The starting design is a nanobody that sits against a helical face of an actinomycete TetR family transcriptional regulator. The structures and binding outcomes described here all come from computation, and none has been measured.

Target: MKAVTHPAPARTRDRLLDAAAGLITGEGWPAVTMGKLAAQVGVSRQTVYNELGSKAELAEALVLRETERFAERVGEVAAAHPGQPVDGVTAAFRQTLEAARVNPLLLIALGCPKGGQDDFLPLLTTRPEGVLERSVDTVATLFARCYPEAGLTLSEWTVAVEAIVRLLLSHLVQPSGSAAHAVGQMRWVIGRMLGA

Starting nanobody: DVQLVESGGGLVHPGGSLRLSCAASGRTSSILVMGWFRQAPGKDREFVAAIRWSGDSTYYADSVQGRFTISRDNDKNSVYLQMNSLKPEDTAVYYCAAFVLSRDGGRIDFDYYWGRGTQVTVSS

Predicted starting complex, target first:
Amino acid sequence: MKAVTHPAPARTRDRLLDAAAGLITGEGWPAVTMGKLAAQVGVSRQTVYNELGSKAELAEALVLRETERFAERVGEVAAAHPGQPVDGVTAAFRQTLEAARVNPLLLIALGCPKGGQDDFLPLLTTRPEGVLERSVDTVATLFARCYPEAGLTLSEWTVAVEAIVRLLLSHLVQPSGSAAHAVGQMRWVIGRMLGA
Amino acid sequence: DVQLVESGGGLVHPGGSLRLSCAASGRTSSILVMGWFRQAPGKDREFVAAIRWSGDSTYYADSVQGRFTISRDNDKNSVYLQMNSLKPEDTAVYYCAAFVLSRDGGRIDFDYYWGRGTQVTVSS
């Protein structure tokens, strides 16, 4: 007889992943324990293990989710700038730069090799070089689909995107000015890459 | 696959208003962005407005900013374009579009799906 439910509640797995991401951002990976996740979400430890598996599996799930969210966000930006590849690629660069300054998981999704003394990176099965390659391939495919008028082959898009991602990582690790300054430099560079 | 059906086009005087609707069906859970493009006779298809499917972020072409409002209703799998202060320059066929992310064996891919279009004519 108890039939009435709320509108679609948030998935327990997603809430657990959100809690873990928040702990990583605020306190670092060592703060993430299955007990803390259970307490924060209001579920049993058994439920956490059933949803996430081991701590290593949790780390892999977090990076995979962040990679997917990154691809979605870049796709949204590019789709909003049809026929405007310089504007679209620059907007994607700006959004990613801003997000990566406050999201350490995004840095890992971009293949940043500097995990510091964080024990997170050794838990991943994919090395930083492979994560970078995957992210570059995804974004290059996206830009090739969104901007056929740019006249670049997929191989050329891959070269351009890798260069852009590496410059983005350089600005995040060793900034040389404001975010606005970095975006301005990259707009000029992107214009030359796509105009040649 | 995603199927898109537009409605709400028509003839209106300058300064008037119209509301376009687009209903999505099929594999709608893979939609990232929905929006509107338009094509006037002899011109290229141009972006009008878009909305993020899982949020409230909206995007507008400069030519329609402040006059058009895009919204969505996920329960009805629908997107709406409220067009106010219409000008003769807004005359075009308006196409609903969906930008879709898909995964196939771990590969991520992207595609656009398009509706058939609905005519909007702004004339004295």

Numbering runs sequentially along each chain, without an antibody scheme. The nanobody's CDR1 and CDR2 lie against target Glu72, Glu76 and Ala80, and its framework residues Phe37 and Phe47 meet Pro82. CDR3 reaches across to target Thr138, Leu142 and Cys146, with salt bridges to Glu68 and Arg145. Each round makes one nanobody mutation in the incumbent, the best design so far.

## Round 1: Ala50Met

Q: Ala50, in CDR2, has no steady contact with the target. Does the Ala50Met variant retain less predicted affinity than the starting design?

A: No, it holds more, and becomes the incumbent. Methionine only grazes target Ala79. The longer side chain may fill space that alanine leaves empty, though so light a contact explains little.

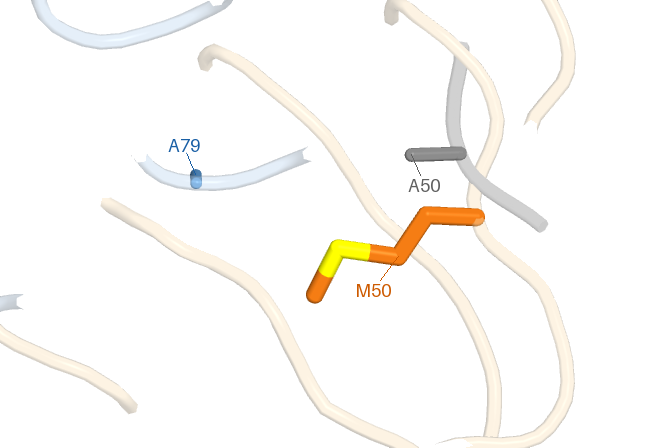
Ala50Met beside target Ala79, with the old side chain gray, the new one orange and target residues blue. Only one of the repeated predictions is pictured each time, with dashes for its possible hydrogen bonds; the text counts only contacts that most of the models share.

## Round 2: Tyr59Leu

Q: Tyr59, in CDR2, rests against target Ala80. If we make Tyr59Leu, do we lose predicted affinity?

A: Yes, it falls, and the incumbent stays. The variant cannot be placed reliably on the target. A branched leucine may be a poor substitute for a flat ring lying over a small alanine.

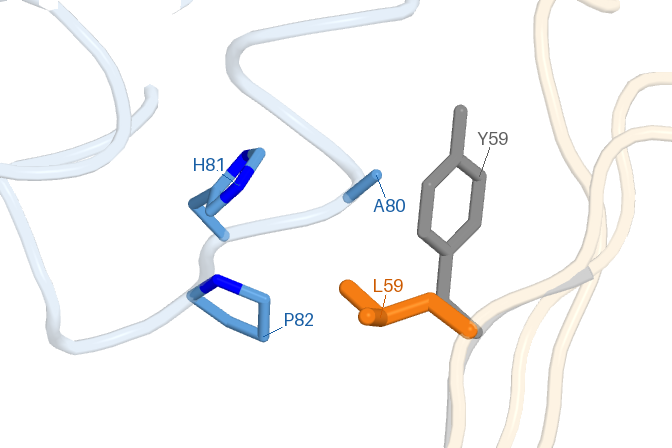
Tyr59Leu laid onto the earlier design's pose, with target Ala80, His81 and Pro82.

## Round 3: Leu32Ile

Q: Leu32, in CDR1, lies along target Glu72, Gly75 and Glu76. Does Leu32Ile tend to improve or spoil modelled binding?

A: It tends to spoil it, so leucine stays. The variant's position is uncertain. Isoleucine is the same size but branches closer to the backbone, which may fit badly into the shallow dip that a glycine leaves on a helix.

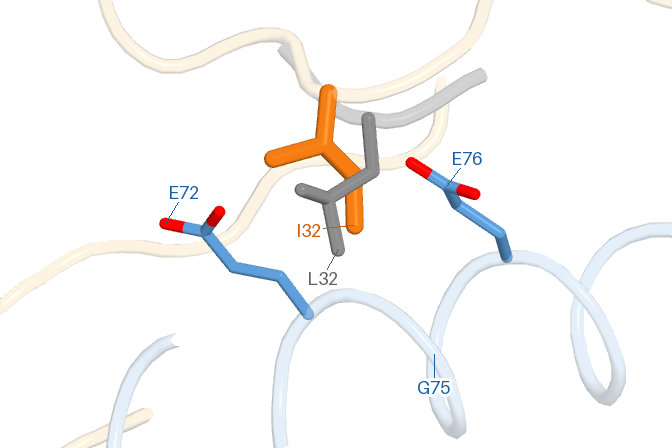
Leu32Ile with target Glu72, Gly75 and Glu76.

## Round 4: Tyr59Phe

Q: Back at Tyr59 and its contact with target Ala80, is Tyr59Phe predicted to be beneficial, detrimental or neutral?

A: Neutral, and the incumbent keeps its tyrosine. Phenylalanine covers Ala80 too, suggesting that the ring does the work and the hydroxyl adds little.

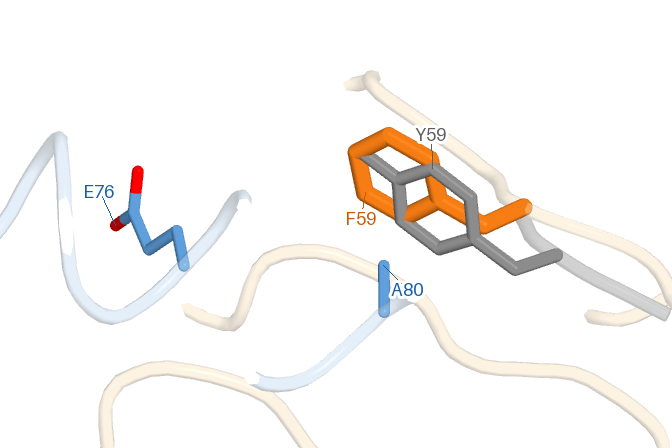
Tyr59Phe with target Glu76 and Ala80.

## Round 5: Phe110His

Q: Phe110, in CDR3, nestles against target Ala71, Thr138 and Leu142, and hydrogen bonds through its backbone to Arg145. Does Phe110His retain less predicted affinity than the incumbent?

A: Yes, far less, and it is dropped. No dependable binding arrangement emerges. Histidine's smaller, more polar ring is probably ill suited to this largely hydrophobic patch.

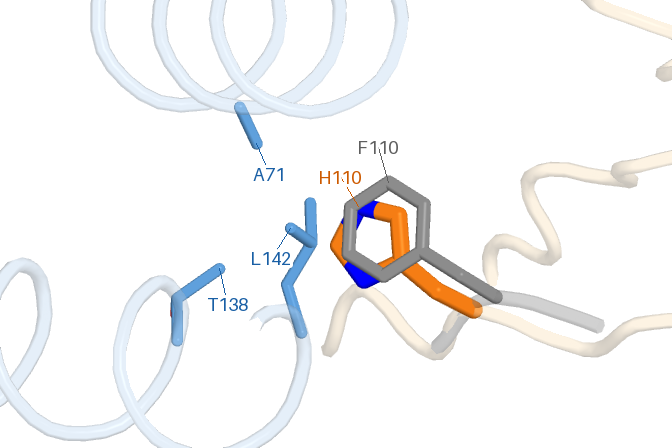
Phe110His with target Ala71, Thr138 and Leu142.

## Round 6: Tyr59Met

Q: Tyr59 still sits over target Ala80. If we make Tyr59Met, do we lose predicted affinity?

A: Yes, it falls, so tyrosine remains. Methionine keeps the Ala80 contact, while nanobody Met50 picks up Ala80 and Phe99 picks up target Leu142. The contacts alone don't explain the loss. Taken with leucine and phenylalanine, though, the result suggests that position 59 prefers an aromatic ring.

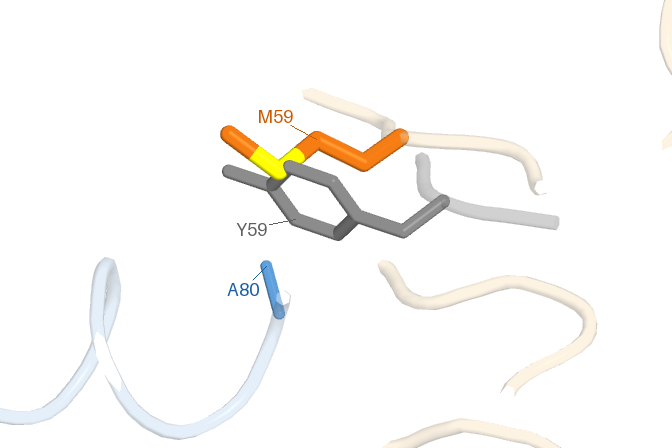
Tyr59Met with target Ala80.

## Round 7: Ser54Gly

Q: Ser54, in CDR2, just brushes target Glu76. Would Ser54Gly improve or spoil modelled binding?

A: It seems to do neither, and serine is kept. Glycine has no lasting contact with the target, but there was apparently little to lose here.

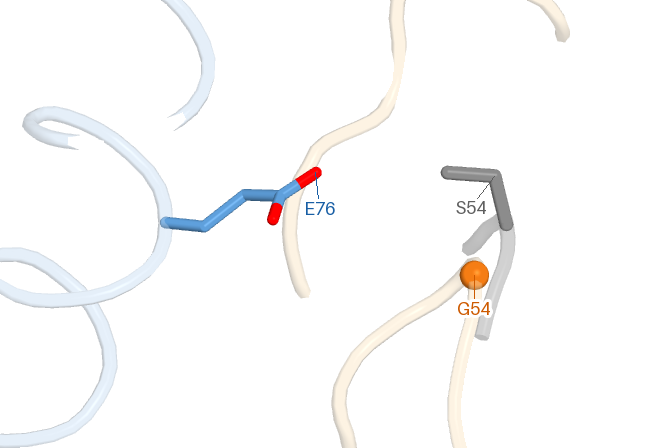
Ser54Gly with target Glu76.

## Round 8: Ile108Arg

Q: Ile108, in CDR3, leans on target Glu68 and Thr138. Which label fits the prediction for Ile108Arg: beneficial, detrimental or neutral?

A: Detrimental, so it is set aside. Arginine touches and hydrogen bonds to Thr138, and nanobody Tyr112 gains a hydrogen bond to the backbone of target Ala79. Yet the Glu68 contact disappears, with no salt bridge in its place. The new polar bonds may not make up for isoleucine's compact nonpolar fit.

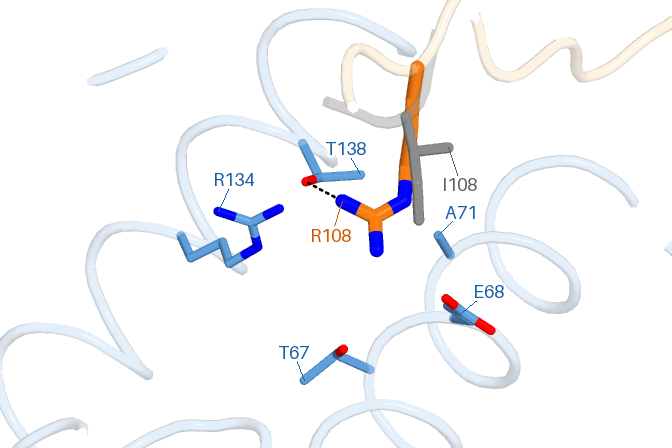
Ile108Arg with target Thr67, Glu68, Ala71, Arg134 and Thr138.

## Round 9: Leu32Val

Q: Leu32 spans target Glu72, Gly75 and Glu76. Is the Leu32Val variant expected to retain less affinity than the incumbent?

A: Yes, much less, and leucine stays. The model finds no convincing placement. Valine branches early like isoleucine and is also shorter, so this site probably needs both leucine's shape and its reach.

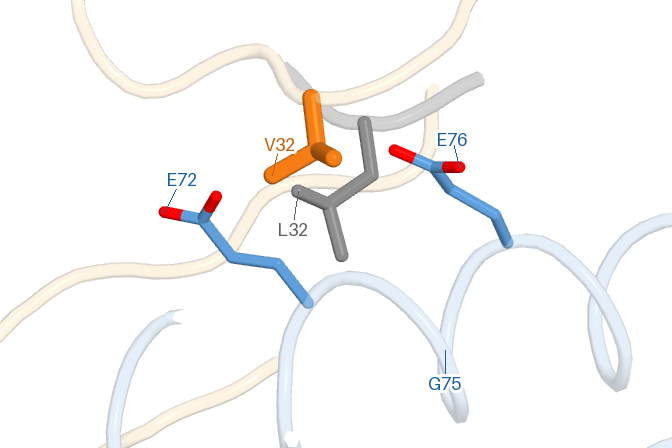
Leu32Val with target Glu72, Gly75 and Glu76.

## Round 10: Arg103Ile

Q: Arg103, in CDR3, forms a salt bridge with target Glu68. Does making Arg103Ile cost us predicted affinity?

A: Yes, affinity falls, and the incumbent stands. How the variant would dock is unclear. Isoleucine cannot pair with a carboxylate, so losing a positive charge beside this acidic stretch is the likely cause.

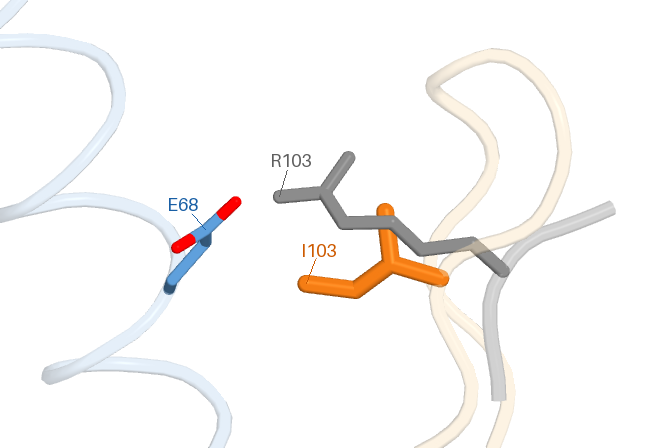
Arg103Ile with target Glu68.

## Round 11: Leu101Ser

Q: Leu101, in CDR3, presses against target Glu72. Does Leu101Ser tend to improve or spoil predicted binding?

A: It tends to improve it, and Ser101 joins Met50 in the new incumbent. Serine keeps the contact with Glu72 and adds a hydrogen bond to it. Nanobody Ile108 now touches Glu72 as well, while Phe110 loses target Thr138. A small hydroxyl probably suits the charged glutamate better than a greasy leucine does.

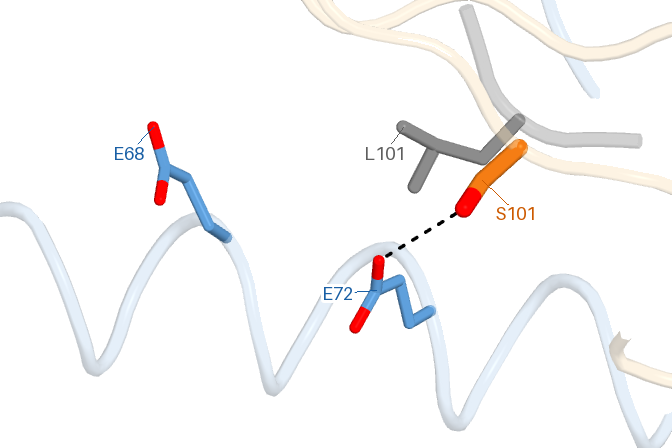
Leu101Ser with target Glu68 and Glu72.

## Round 12: Tyr112Trp

Q: In the incumbent, CDR3's Tyr112 makes only glancing contact with target Ala79. Is Tyr112Trp computed to be beneficial, detrimental or neutral?

A: Strongly beneficial, and it is carried forward. Tryptophan settles against target Ala79, Pro82 and Cys146 and hydrogen bonds to the Cys146 backbone. Elsewhere, nanobody Trp53 gains a backbone hydrogen bond to target Glu76, and Phe99 meets Arg145. The broad indole seems to bridge two parts of the target surface, offering both a nonpolar face and an NH donor.

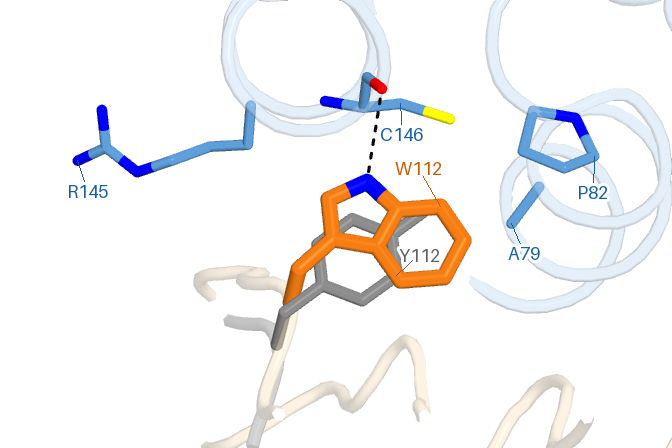
Tyr112Trp with target Ala79, Pro82, Arg145 and Cys146.

## Round 13: Trp53Gln

Q: Trp53, in CDR2, hydrogen bonds to target Glu76 through its backbone. Does Trp53Gln retain less predicted affinity than the incumbent?

A: Yes, it retains less, and is not kept. The backbone bond survives, but nanobody Val33 loses target Ala80, and Met50 and Trp112 both lose Pro82. The tryptophan may act indirectly, supporting the loop so that other residues sit well.

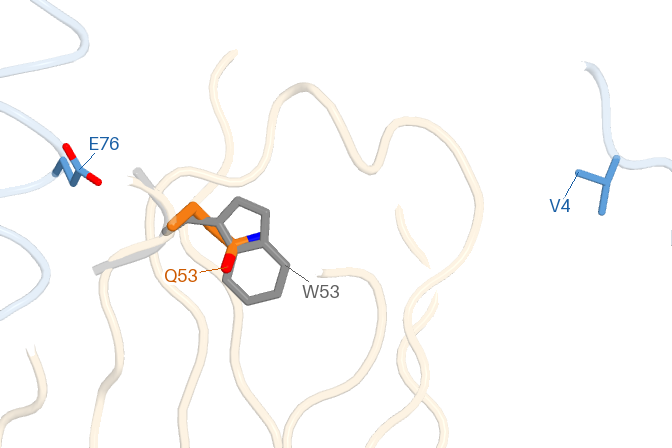
Trp53Gln with target Val4 and Glu76.

## Round 14: Phe99Thr

Q: Phe99, in CDR3, sits among target Gly75, Ala79, Leu142, Arg145 and Cys146. If we make Phe99Thr, do we lose predicted affinity?

A: Yes, it falls sharply, and phenylalanine stays. The variant has no well-defined position on the target. Small, polar threonine would probably leave a gap between the helices where the ring had been.

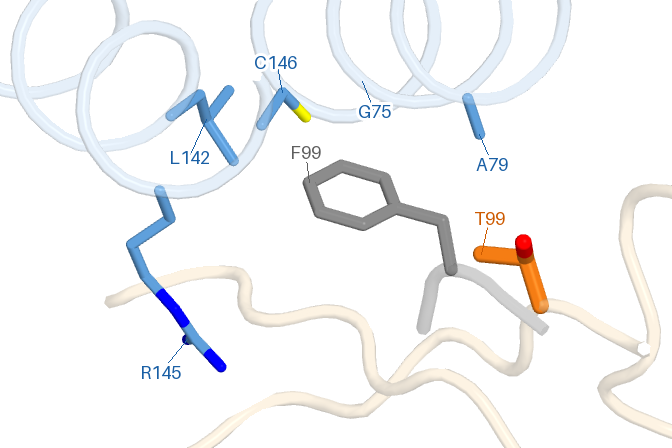
Phe99Thr with target Gly75, Ala79, Leu142, Arg145 and Cys146.

## Round 15: Trp112Leu

Q: Trp112 covers target Ala79, Pro82 and Cys146 and bonds to the Cys146 backbone. Would Trp112Leu improve or spoil modelled binding?

A: It spoils it badly, so tryptophan remains. The predicted complex is unreliable. Leucine has neither the indole's breadth nor its donor, and since tyrosine also does far worse than tryptophan, the site seems to want more than just a hydrophobic or aromatic group.

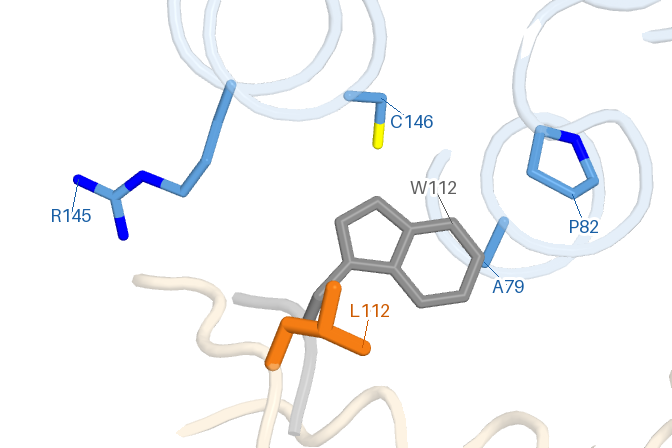
Trp112Leu with target Ala79, Pro82, Arg145 and Cys146.

## Round 16: Arg52Tyr

Q: Arg52, in CDR2, lies against target Glu76, forms a salt bridge with it and hydrogen bonds to Gln95. Is the prediction for Arg52Tyr beneficial, detrimental or neutral?

A: Heavily detrimental, and arginine is kept. Tyrosine touches Glu76 and Ala80 but makes neither polar link. Nanobody Val33 also loses target Ala80, Met50 loses Pro82, and Trp53 loses its backbone bond to Glu76. The arginine appears to anchor this whole side of the interface.

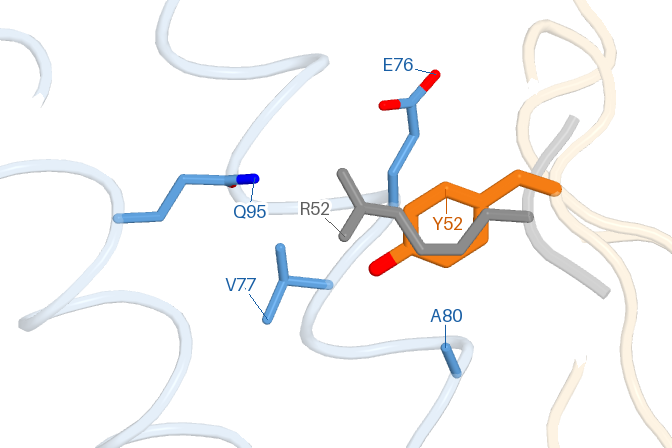
Arg52Tyr with target Glu76, Val77, Ala80 and Gln95.

## What this target wants

The best design carries Ala50Met, Leu101Ser and Tyr112Trp. It is predicted to bind far better than the start, with a confidently modelled interface.

Final nanobody: DVQLVESGGGLVHPGGSLRLSCAASGRTSSILVMGWFRQAPGKDREFVAMIRWSGDSTYYADSVQGRFTISRDNDKNSVYLQMNSLKPEDTAVYYCAAFVSSRDGGRIDFDWYWGRGTQVTVSS

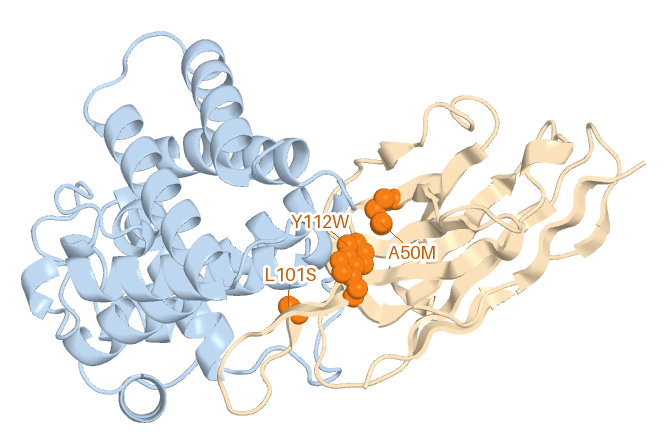
The whole final complex, with the target pale blue, the nanobody pale orange and the side chains that differ from the start as orange spheres.

The predictions favor large aromatic side chains over the target's nonpolar surface: nanobody Phe99 between Gly75, Ala79 and Leu142, Phe110 against Ala71 and Leu142, and Trp112 across Ala79, Pro82 and Cys146. Position 59 accepts tyrosine or phenylalanine over target Ala80. Among the aliphatic residues, they favor leucine at 32, isoleucine at 108 and methionine at 50, which ends up against target Pro82.

Along the target's acidic stripe, the predictions favor positive charges and hydrogen bond donors. Nanobody Arg52 pairs with Glu76, Arg103 with Glu68 and Glu72, and Ser101 bonds to Glu72. Nanobody Asp109 also keeps its salt bridge to target Arg145, though no round tests it.

They disfavor shrinking the aromatics, including the apparently supporting Trp53, as well as early branching at 32 and uncharged replacements for Arg52 or Arg103. Adding an arginine at 108 also lowers predicted affinity, so positive charge seems to pay only where it actually meets a glutamate.